User: A glycine, with no side chain to cover its backbone, lies near the end of a helix in the site on this target, a bacterial helicase domain protein. The binder is a nanobody.

Target: MSTAPVDTQISAARARAIVMEIERGLGFEPTDREFEKLGYDIESRVPGTGRLRFIEVKGRASGADTITVTRNEILHSLNKPEDFILVIVEFTGDNTHRAHYLRQPFQREPDFGVTSVNYDLADLLAQAGEPS

Starting design: EVQLVESGGGLVQPGGSLTLSCAASGSISSLNYMAWYRQAPGKKRELVAGINNAGKTYYADSVKGRFTISRDNAKNSVYLQMNSLRAEDTAVYYCAVLLIGRPVDYHWGQGTLVTVSS

Co-folded model of the target and the binder:
Amino acid sequence: MSTAPVDTQISAARARAIVMEIERGLGFEPTDREFEKLGYDIESRVPGTGRLRFIEVKGRASGADTITVTRNEILHSLNKPEDFILVIVEFTGDNTHRAHYLRQPFQREPDFGVTSVNYDLADLLAQAGEPS
Amino acid sequence: EVQLVESGGGLVQPGGSLTLSCAASGSISSLNYMAWYRQAPGKKRELVAGINNAGKTYYADSVKGRFTISRDNAKNSVYLQMNSLRAEDTAVYYCAVLLIGRPVDYHWGQGTLVTVSS
């Protein structure tokens, strides 16, 4: 029996769904904004305060070396460091996964002319913290 | 280790009711989210309902008003009351527990079959 969890488009959608569920479990009110091309995937509202969490989601198989992050995502994170979150969903099997929450994952603007940057996944995961 | 045991599935006529139960055991973090998913033949697994530690609930649009999720924190158990069942509710139902921490971990049960047939 085969599955399709490693198809790139399916994996991205699965990763977003996972993070939507985590945000709901935390008591937040997430909305999937991926189609709007805003530089992040999920806008998650904090009840009572009206504050927003701007979440970019990257899905990767366990053991992957790098992730690719676009210039827009890096710039958004630097412009809204208190509100931007990178979540890396690590797929560990057909229906198993874990999610790593990273705040302020990027330290500087990409060099001139660069449209995306490859980051060492192990280095990023070392920065993971509490989801809320 | 977290172990999840679902029960309560079976064959039921349209319009009927079933209660699904799931007991979680093992190393359960105090902050967690319990949920029911389902997967019909040829379809992707989808969220049916979820409930956090504070009792806040979430439902798929297709089941709102018909299904009720509840939990018993002392027993680490989650329940799904399914009323007004329809043929399209036929699926394998999976219990899930999300352990909220670093990292956030999902654990799944083996599934219980619900068949709604006239």

What surrounds that glycine?

Reply: Target G25 shares its helix with I18, E21, I22, R24 and L26, and the site also takes in a strand, T96 to A99, and nearby loops. All structures and outcomes here are computed, not measured in an experiment. The starting design has no reliable placement on the target. It is our first reference, meaning the best design so far, on which each substitution is made.

User: What does Y to D at position 106, in CDR3, do?

Reply: It is expected to hurt. An aromatic ring gives way to a short acid, but neither design docks convincingly, so contacts cannot explain the difference.

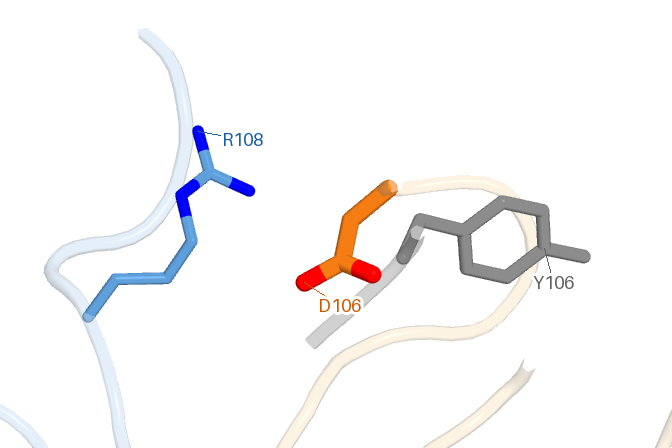
Y to D at position 106 near target R108, with the old binder laid onto the new pose, the old side chain gray, the new one orange and the target blue. Dashes in these pictures mark polar contacts in a single prediction; the description keeps to bonds found in a majority of the models.

User: And K to Q at position 56, in CDR2?

Reply: This design is predicted to bind far more tightly and becomes the reference. It has a credible pose, in which Q56 just brushes target G27 and P47. Such light contact hardly explains the gain, though shedding a positive charge near target R24 may contribute.

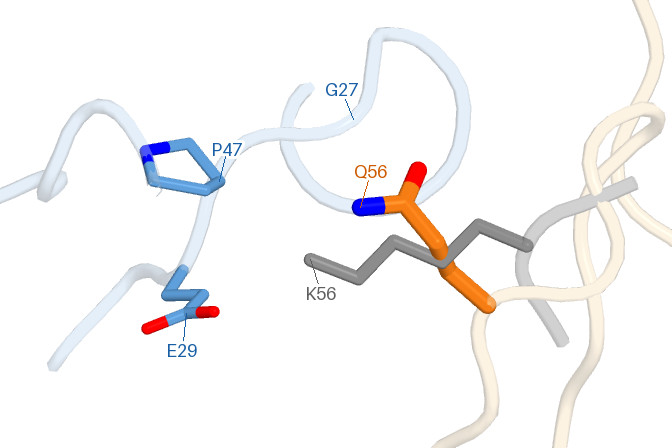
K to Q at position 56, with target G27, E29 and P47.

User: With Q56 kept, what about L to I at position 31, in CDR1?

Reply: It scores far below the reference. L31 only grazes target G25 and L26, yet with isoleucine the pose becomes uncertain. Branching next to the backbone may suit the loop poorly.

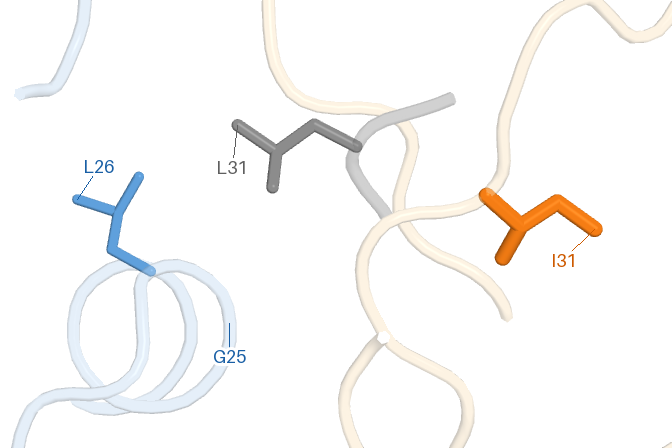
L to I at position 31, laid onto the earlier pose beside target G25 and L26.

User: How does V to H at position 104, in CDR3, fare?

Reply: It is predicted to be very damaging. V104 rests against target I22 and forms a backbone-to-backbone hydrogen bond with target H97, whereas the histidine design has no dependable placement. A larger, polar ring probably cannot fit against the helix while preserving that pairing.

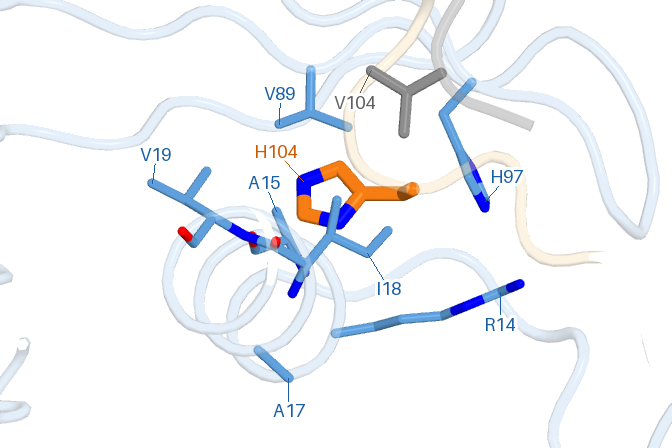
V to H at position 104, laid onto the earlier pose among target residues including A15, I18, V19 and H97.

User: What happens with Y to D at position 58, in CDR2?

Reply: Much weaker binding is predicted. Y58 lies against target R24, and with aspartate no clear pose emerges. An acid might seem a natural partner for arginine, but the ring's broad surface appears to matter more.

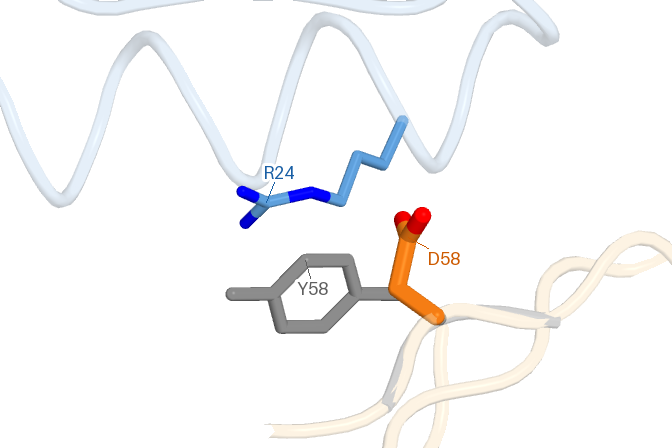
Y to D at position 58, laid onto the earlier pose beside target R24.

User: And G to Y at position 101, in CDR3?

Reply: That is expected to hurt badly. G101 has no consistent contact with the target, so no lost contact explains why the pose becomes unreliable. Glycine may allow a loop shape that tyrosine resists.

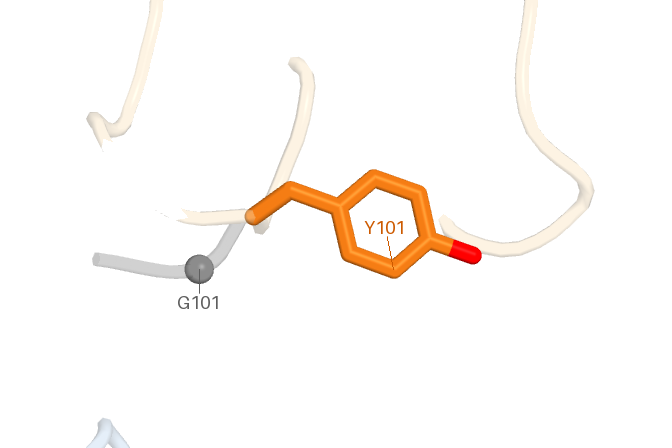
G to Y at position 101, with no target residue near enough to draw.

User: What about L to W at position 31?

Reply: The design scores far below the reference. Leucine's faint contact with target G25 and L26 gives way to an unsettled pose. Tryptophan may be too bulky here, although the isoleucine result suggests that shape matters too.

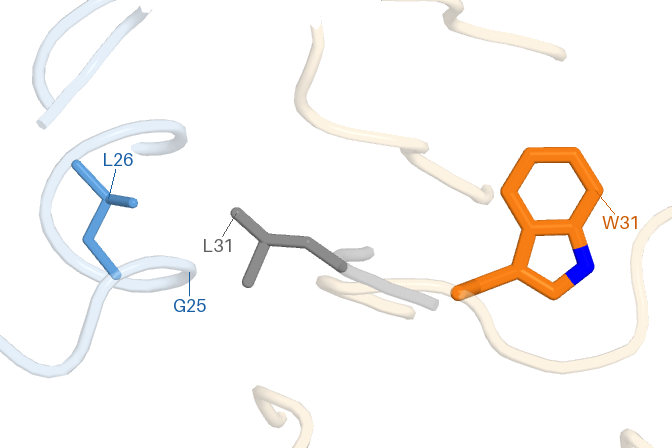
L to W at position 31, laid onto the earlier pose beside target G25 and L26.

User: What does R to L at position 102, in CDR3, do?

Reply: It is predicted to impair binding severely. R102 hydrogen-bonds to target H100 and leans on target E130, while the leucine design cannot be placed with confidence. Leucine's side chain offers neither a hydrogen bond nor a charge to complement that glutamate, which may explain the loss.

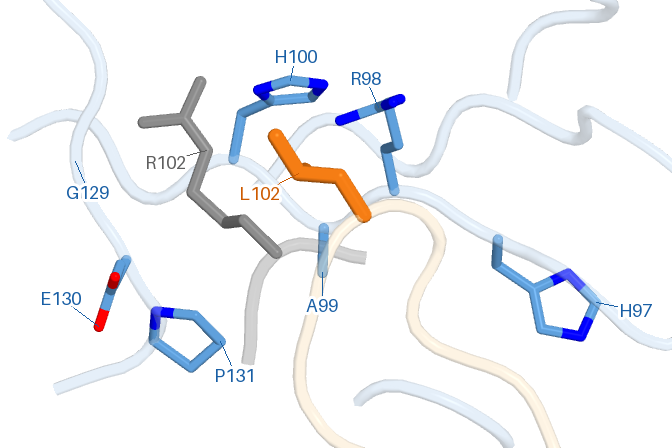
R to L at position 102, laid onto the earlier pose near target residues including H100, E130 and P131.

User: And D to E at position 105, also in CDR3?

Reply: This is predicted to improve binding, so E105 joins Q56 in the reference. Both acids only skim target N95 and T96. The extra carbon gives the same charge more reach, but the contacts show no clear reason for the gain.

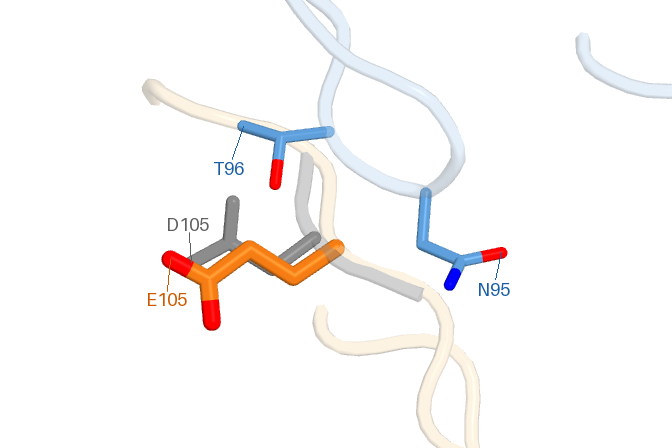
D to E at position 105, with target N95 and T96.

User: How about I to T at position 100 of the binder's CDR3?

Reply: The design is predicted to bind far more weakly. I100 nestles against target I22, G25 and P131, and threonine leaves the docking in doubt. A smaller side chain bearing a hydroxyl probably covers this nonpolar patch poorly.

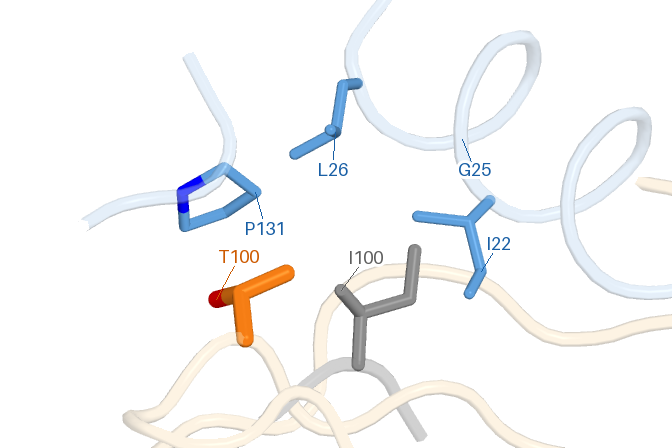
I to T at position 100, with target I22, G25, L26 and P131.

User: What follows from Y to N at position 33, in CDR1?

Reply: It is expected to hurt greatly. Y33 spans target E21, R24 and G25, while asparagine reaches only G25. Hydrogen bonds also vanish elsewhere, from binder Y37 and Y106 to target E21 and from binder Q56 to the backbone of target G27. The ring seems to help seat the wider interface.

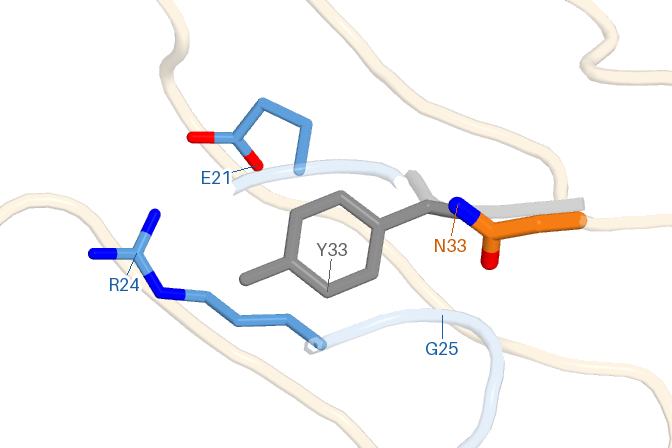
Y to N at position 33, with target E21, R24 and G25.

User: And Y to D at position 33?

Reply: This too is predicted to be highly damaging. In place of tyrosine's contacts with target E21, R24 and G25, there is no trustworthy pose. Losing the ring is the likely problem in both substitutions, and aspartate may also repel E21.

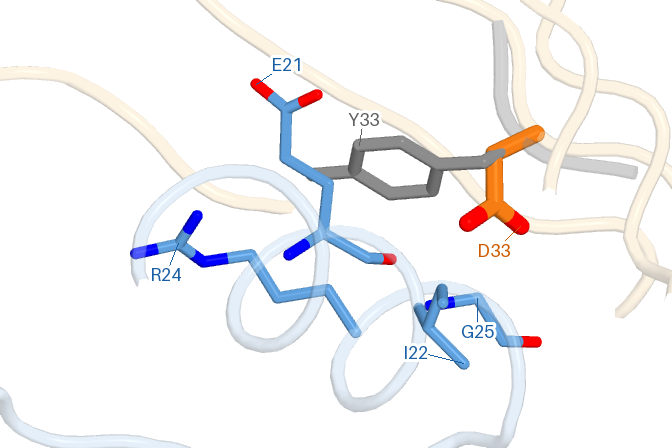
Y to D at position 33, laid onto the earlier pose beside target E21, I22, R24 and G25.

User: What about N to H at position 52, in CDR2?

Reply: It scores far below the reference. N52 hydrogen-bonds to the backbone of target R24 and sits against G25. Histidine bonds to the backbone of G25 instead and touches G25 and G27. Binder I100 gains contact with target L26, but binder Q56, L98 and P103 lose their packing against target G27, I22 and T96, respectively. The larger ring may nudge the binder out of position.

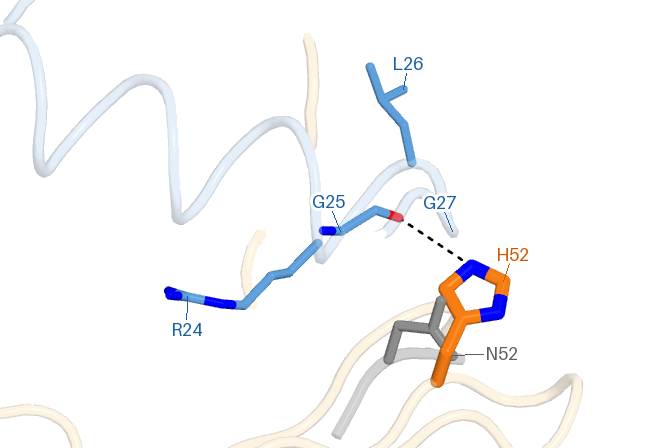
N to H at position 52, with target R24, G25, L26 and G27.

User: How does L to M at position 31 fare?

Reply: It is predicted to bind more weakly. In the current reference L31 rests on target L26, and methionine does too, so the contacts leave the loss unexplained. Together with isoleucine and tryptophan, it suggests a preference for leucine's particular shape.

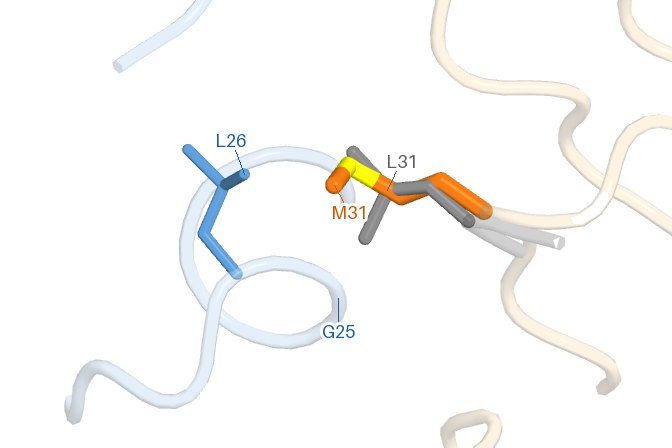
L to M at position 31, with target G25 and L26.

User: And P to S at position 103, in CDR3?

Reply: That is expected to help, and the design becomes the reference. Proline sits against target T96, whereas serine only just reaches target H97. The gain may therefore come from a freer backbone next to binder V104, which pairs with the target strand.

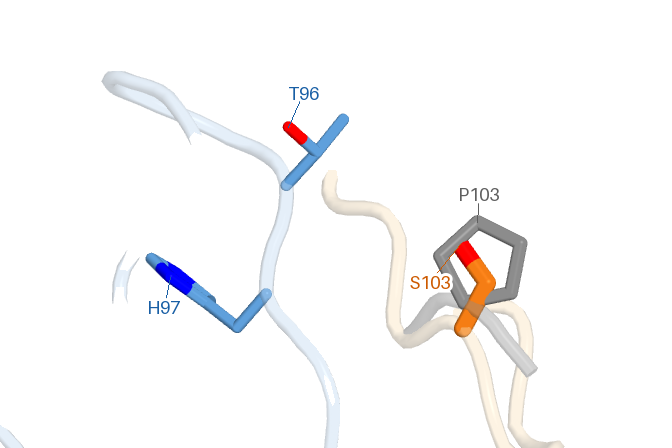
P to S at position 103, with target T96 and H97.

User: Which design is best overall?

Reply: The one carrying K to Q at position 56, D to E at position 105 and P to S at position 103. It has a confidently modelled interface and is predicted to bind far more tightly than the start.

Final design: EVQLVESGGGLVQPGGSLTLSCAASGSISSLNYMAWYRQAPGKKRELVAGINNAGQTYYADSVKGRFTISRDNAKNSVYLQMNSLRAEDTAVYYCAVLLIGRSVEYHWGQGTLVTVSS

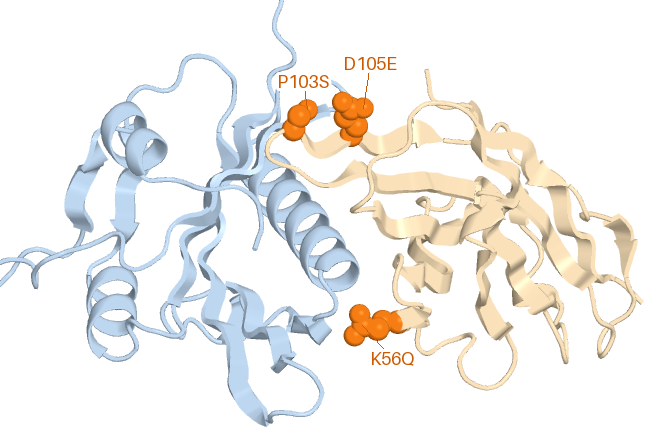
The whole final complex, with the target pale blue, the binder pale orange and the side chains that differ from the start as orange spheres.

User: What does this target want from a binder?

Reply: Along the helix, the predictions favor aromatic rings at binder positions 33 and 58 against target R24, and nonpolar side chains at 98, 100 and 104 against target I22. At the helix end, they favor binder L31 on target L26, with the neutral amides N52 and Q56 bonding to the backbone of target G25 and G27.

In the final model, binder Y37 and Y106 hydrogen-bond to target E21, and binder W108 to target N95. Binder V104 and Y106 pair backbones with target H97 and N95, while binder R102 lies against target E130. Y37, L98 and W108 are never substituted, so their roles rest on contacts alone.

Elsewhere in CDR3, the predictions favor G101, S103 and E105. They argue against lysine at 56, bulkier residues at 52, 101 or 104, threonine at 100, leucine at 102, even conservative replacements for L31, and trading the tyrosines at 33, 58 or 106 for short polar side chains.